The starting design is a 94-residue minibinder set against a bacterial DUF6900 domain-containing protein.

Target sequence: MTPRKPRTTKPARAPEATLERIASETLNIETLKTRNSDSLDFHDVPVWRLKEALEAAYQAGLSAASNPRSK

Starting binder sequence: SPKYLTFRVVGKDPNGNKVVLTIELEVSKISEEKLRELIERAKEFVKNNPFMARDVVFNAKSFARKIAREVSPELAEIFKKLVAEHLEPLLAQQ

In silico complex, binder last:
Amino acid sequence: MTPRKPRTTKPARAPEATLERIASETLNIETLKTRNSDSLDFHDVPVWRLKEALEAAYQAGLSAASNPRSK
Amino acid sequence: SPKYLTFRVVGKDPNGNKVVLTIELEVSKISEEKLRELIERAKEFVKNNPFMARDVVFNAKSFARKIAREVSPELAEIFKKLVAEHLEPLLAQQ
């Protein structure tokens, strides 16, 4: 039995616009939405750009954690 | 309706400003002439943005695979040779 009422807190998720911007700026990928087509969904990505994208996402996550306001 | 293949390279200059090259080729009209035109635009882009040489070559090789899948293996081989002849040497100048 849980003696106290659980808080309804969803795990933080990256804002979609932030992920789309990072993908566009670093990976040359216009959208992260599934298009249900191999020619639109599969992308060649060089490791130096992948590292850049991952670093940008990490920094965006750090910024969001230091400002935890709910929207 | 026409189908297109897109060659696109995105990066940032040393000041943090975005630099982009986007070329769309209609699949039914892709020819060696059009591929040579793409190569010349890519060369000019690297001339103006030398830091992009590695990305341009990578994306050109990726584009060759798109040509092989969507257009023809013969045009893909032609394009691979153009990339090796005209774009890969630019890597030595980085």

The binder sits on the target mainly through helix 2. Its R54, D55, F58, S62 and R65 face the target's D44, V45 and P46 loop and the helical W48 and R49 just beyond. On binder strand 1, R8 and V10 meet the target's loop residue N28. All structures and binding effects here are computed estimates that only experiments could confirm.

Each variant is made from the current lead, initially the starting design, and compared with it. Changes always refer to binder residues.

## F58M

Q: On helix 2, F58 rests against the target's D44, V45, P46 and W48. What does F58M do?

A: The variant underperforms in silico and has no reliable pose. Methionine is hydrophobic but flexible, and probably cannot replace a flat ring against proline and tryptophan.

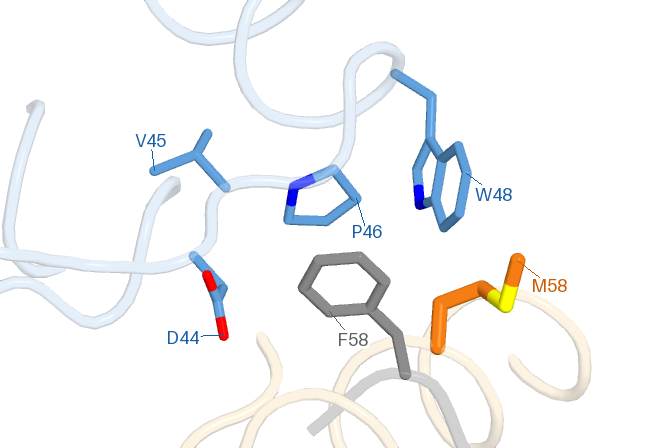
F58M beside target D44, V45, P46 and W48, with the old side chain gray, the new one orange and target residues blue. Here and below, any dashes link polar atoms that lie close in one sampled model; some don't hold up in repeat predictions, and the text doesn't count them.

## F58Y

Q: How does F58Y fare, keeping a ring against that same target patch?

A: It ranks lower, and its placement is uncertain. Tyrosine adds only a hydroxyl, so the site may lack room or a partner for that polar group.

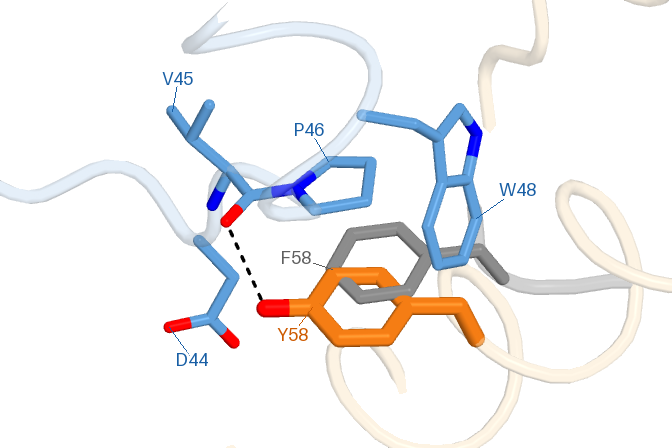
F58Y with target D44, V45, P46 and W48.

## K12R and N59Q

Q: K12, on strand 1, has no lasting target contact, and N59, on helix 2, only grazes the target's N28. What follows from K12R with N59Q?

A: The variant ranks about level and is not kept. R12 forms a salt bridge with the target's E25, while Q59 still just brushes N28. The new charge pair brings no evident net gain.

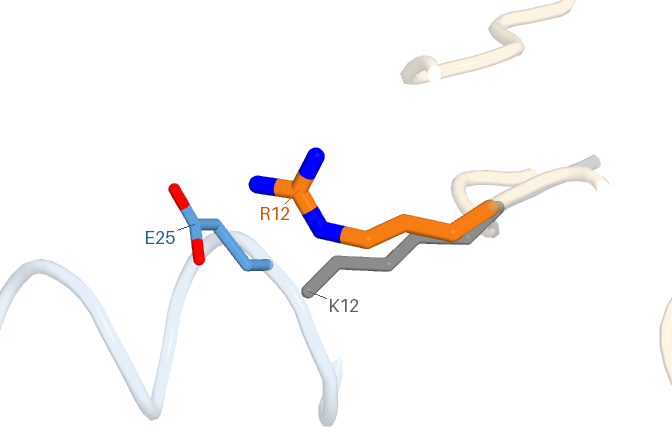
K12R with target E25.

## F58I

Q: What if F58I puts a branched side chain where the ring meets the target's D44 to P46 loop and W48?

A: The modelled interaction gets weaker, with no dependable pose. Isoleucine is shorter and branches near the backbone, so it likely covers this patch poorly.

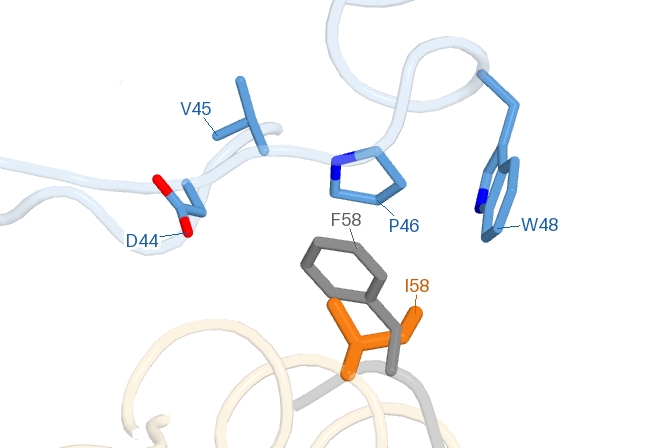
F58I with target D44, V45, P46 and W48.

## R54G

Q: R54, on helix 2, lies against the target's W48. What is the effect of R54G?

A: This variant is inferior by the score and cannot be placed with confidence. Glycine removes the side chain that covered the tryptophan and may also loosen the helix.

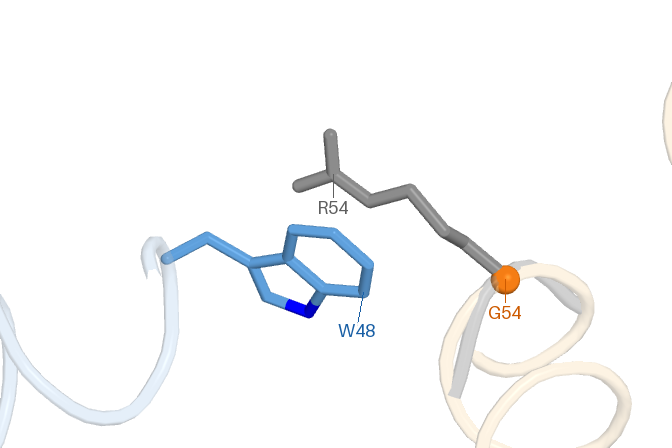
R54G, laid onto the earlier design's pose, with target W48.

## K12R

Q: What does K12R do alone, at a strand position with no persistent target contact?

A: It ranks lower and yields no trustworthy pose, so the bridge to target E25 seen alongside N59Q cannot be counted on. The contacts do not explain the drop.

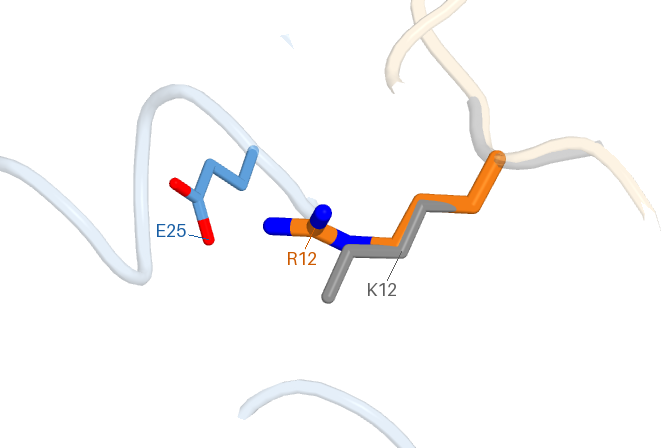
K12R, laid onto the earlier design's pose, with target E25.

## R54Q

Q: R54Q swaps the arginine on the target's W48 for a neutral polar residue. How does it compare?

A: It underperforms in silico, with its position unresolved. Glutamine has less reach and no positive charge, both of which may matter against an aromatic ring.

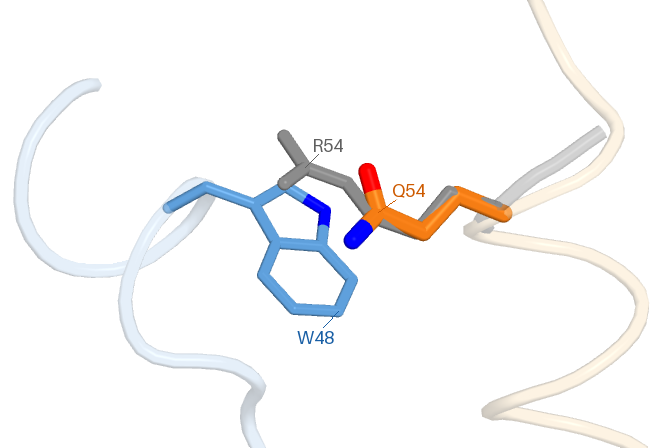
R54Q with target W48.

## R65N

Q: R65, on helix 2, makes a salt bridge with the target's D44. What happens with R65N?

A: The modelled interaction weakens, and no convincing pose emerges. Short, uncharged asparagine cannot form that salt bridge, which is the likely cost.

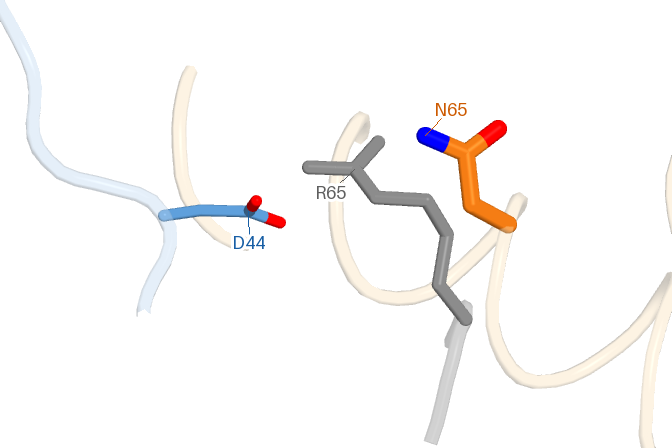
R65N with target D44.

## R54Y

Q: What comes of R54Y, which offers the target's W48 a ring in place of arginine?

A: The variant ranks lower and lacks a reliable pose. With glycine and glutamine also falling short, this suggests that W48 suits a long cationic partner, and that bulk alone is not enough.

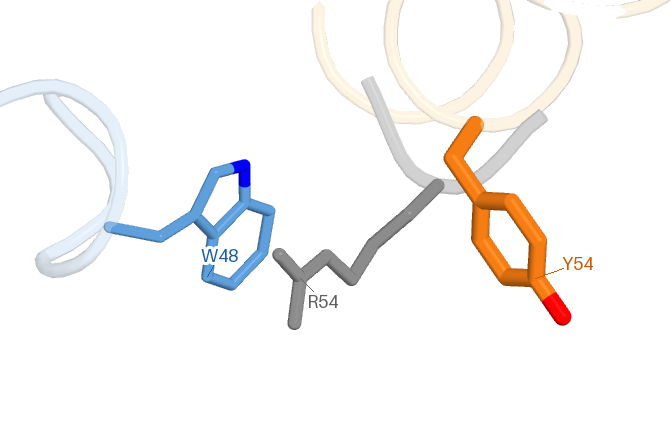
R54Y with target W48.

## F58E

Q: F58E brings a charge to the position touching the target's D44, V45, P46 and W48. What results?

A: The design is inferior by the score, and its docking is uncertain. Glutamate would put a negative charge near D44 and against largely nonpolar surfaces, probably a poor match for both.

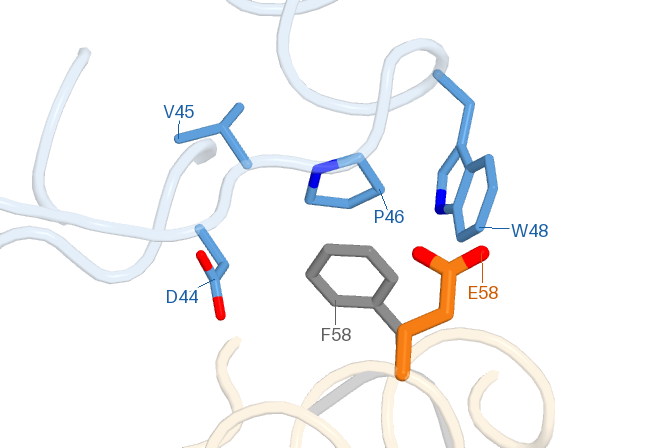
F58E, laid onto the earlier design's pose, with target D44, V45, P46 and W48.

## D55E

Q: D55, on helix 2, hydrogen-bonds to the target's W48 and forms a salt bridge with its R49. How does D55E perform?

A: It underperforms in silico, without a dependable pose. The charge is unchanged, so the extra methylene may carry the carboxylate out of position for these partners.

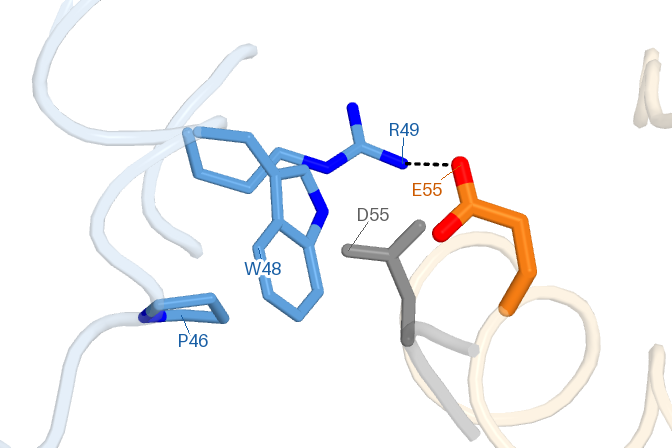
D55E with target P46, W48 and R49.

## M52Y and D55M

Q: On helix 2, M52 only skims the target's R49, while D55 engages both W48 and R49. What do M52Y and D55M do together?

A: The pair ranks lower and leaves the pose in doubt. Losing the aspartate's polar bonds is a plausible cause, but the tyrosine's share cannot be separated out.

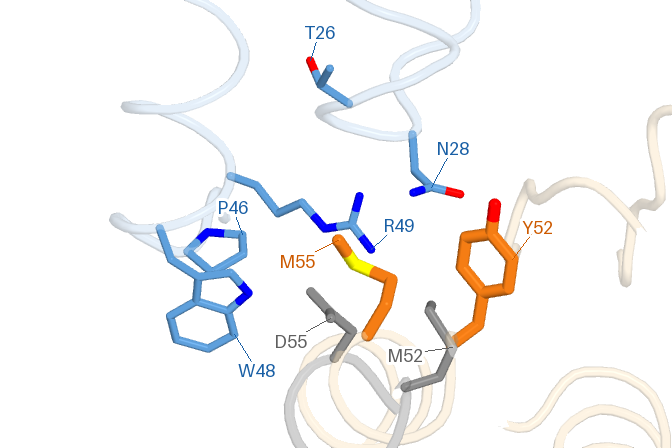
D55M and M52Y with target T26, N28, P46, W48 and R49.

## F58L

Q: F58L sets leucine where phenylalanine meets the target's D44 to P46 loop and W48. Where does it rank?

A: Below the current lead, with no secure placement. Taken together, the changes here suggest that the patch needs phenylalanine's flat, nonpolar shape as well as its hydrophobicity.

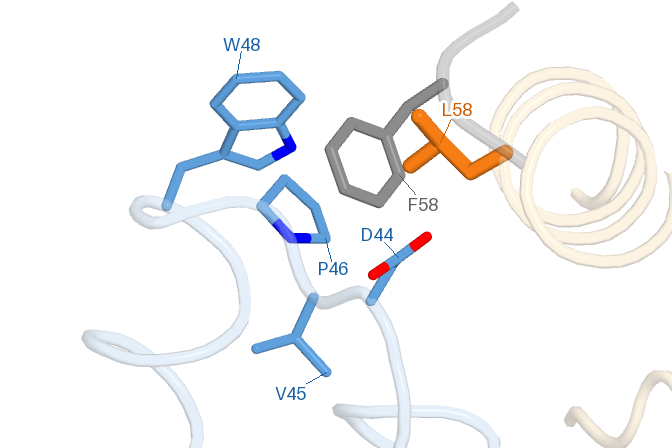
F58L with target D44, V45, P46 and W48.

## D55N

Q: D55N keeps the size of the residue bonded to the target's W48 and R49 but removes its charge. What follows?

A: The modelled interaction gets weaker, and the pose is unreliable. An amide cannot make a salt bridge with R49. Read alongside D55E, this implies that both charge and length matter.

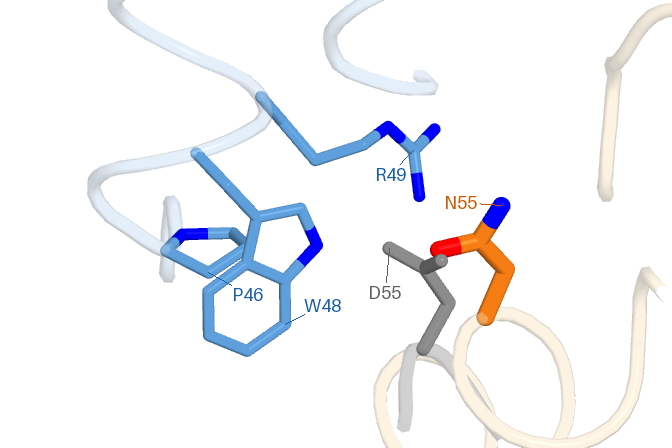
D55N with target P46, W48 and R49.

## V10H and E70N

Q: V10, on strand 1, leans on the target's N28, and E70, on helix 2, lightly touches its S39. How do V10H and E70N fare?

A: The variant is about even by the score, so the starting design remains the current lead. H10 packs against the target's T26 and N28 and hydrogen-bonds to the N28 backbone, while its own backbone bonds to R49. N70 makes no lasting contact. The changes may offset each other, or each may matter little.

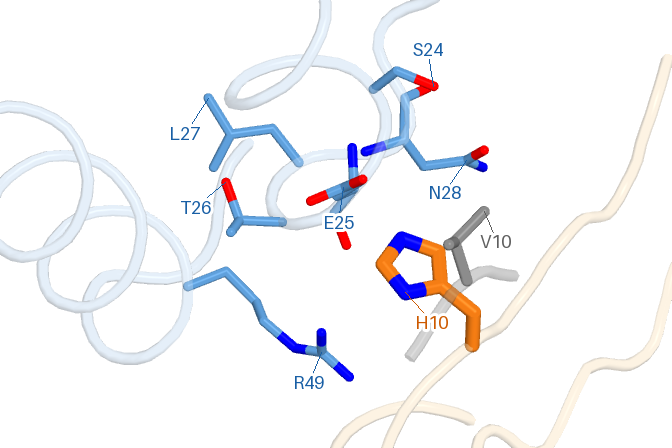
V10H with target S24, E25, T26, L27, N28 and R49.

## N59W

Q: N59W places a large ring on helix 2, where asparagine only grazes the target's N28. What is the result?

A: The variant outperforms in silico and becomes the current lead. W59 nestles against the target's L27, N28, P46 and R49. The broad indole probably fills space that asparagine and glutamine leave open, joining the N28 region to the patch around P46.

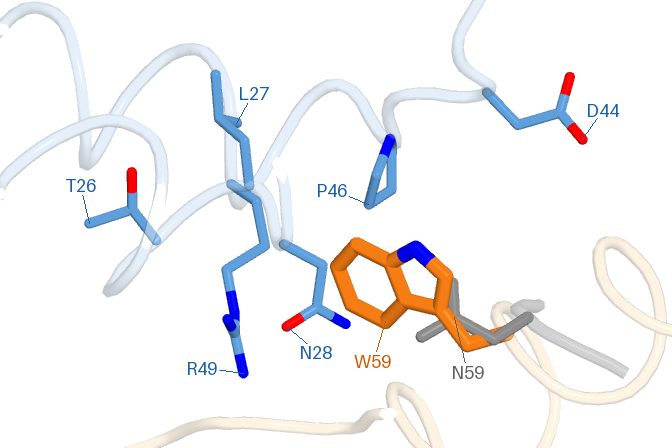
N59W with target T26, L27, N28, D44, P46 and R49.

## R8T and F79M

Q: In the current lead, R8 on strand 1 packs against the target's N28, bonds to it through side chain and backbone, hydrogen-bonds to the S24 backbone and pairs with E30. F79, on helix 3, has no steady target contact. What do R8T and F79M do?

A: The variant ranks higher, and both changes are carried forward. T8 keeps only the backbone hydrogen bond to N28, M79 has no regular target contact either, and binder V10 loses a contact with target E25. The contacts do not account for the gain, and neither change can be credited alone.

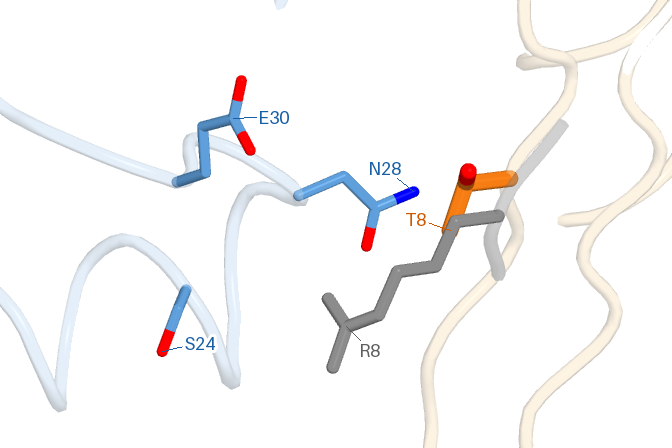
R8T with target S24, N28 and E30.

## V10K

Q: V10 now rests on the target's N28, and its backbone bonds to N28 and R49. How does V10K compare?

A: It is superior by the score and takes over as the current lead. K10 gives up the N28 contacts but keeps the backbone bond to R49, hydrogen-bonds to the side chain and backbone of target S24, and forms a salt bridge with E30. Binder K18, on strand 2, also gains a salt bridge with target E25. Lysine's reach and charge likely suit this acidic region, where it takes up partners that R8 once held.

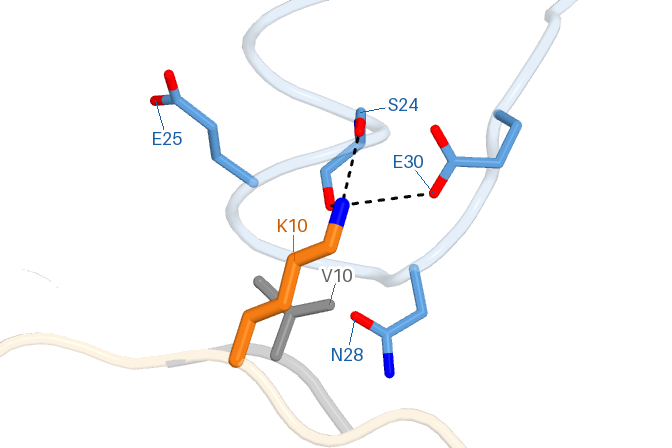
V10K with target S24, E25, N28 and E30.

## T8R and W59Q

Q: T8 holds the target's N28 through a backbone bond, and W59 lies against L27, N28, P46 and R49. What happens with T8R and W59Q together?

A: The modelled interaction gets far weaker, and neither change is kept. R8 retains the backbone bond and regains its N28 packing and E30 salt bridge, but Q59 hardly reaches N28. Losing the tryptophan is the likelier cause, given its earlier benefit alone, though the arginine may contribute.

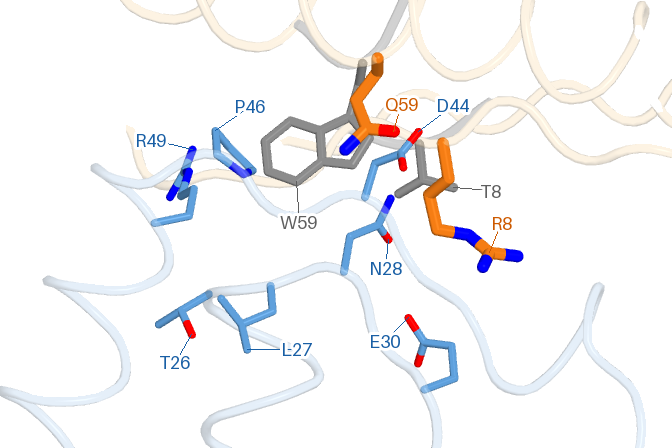
W59Q and T8R with target T26, L27, N28, E30, D44, P46 and R49.

## The overall result

The best design carries R8T, V10K, N59W and F79M. It ranks far higher than the start, and its interface is predicted with confidence.

Final binder sequence: SPKYLTFTVKGKDPNGNKVVLTIELEVSKISEEKLRELIERAKEFVKNNPFMARDVVFWAKSFARKIAREVSPELAEIMKKLVAEHLEPLLAQQ

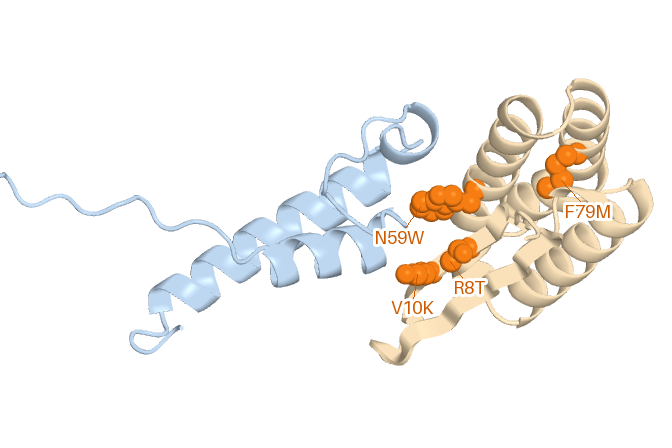
The whole final complex, with the target pale blue, the binder pale orange and side chains that differ from the start as orange spheres.

## What this target wants

The predictions favor a ring-rich center on binder helix 2: phenylalanine at 58 against the target's D44, V45, P46 and W48, and tryptophan at 59 across L27, N28, P46 and R49. Around it, they favor arginine at 54 on target W48, a short acidic aspartate at 55 for W48 and R49, and arginine at 65 for D44. Binder S62 also hydrogen-bonds to D44, though it is never varied.

On the strands, the modelled interface favors lysine at 10 reaching the target's S24 and E30, with K18 pairing with E25. Position 8 keeps its backbone bond to target N28 as either arginine or threonine, and the threonine is favored only in combination with M79.

The predictions argue against replacing R54, D55, F58 or R65, even with close relatives such as glutamate at 55 or tyrosine at 58. They also give no support to a small amide in place of W59, or to arginine at 12.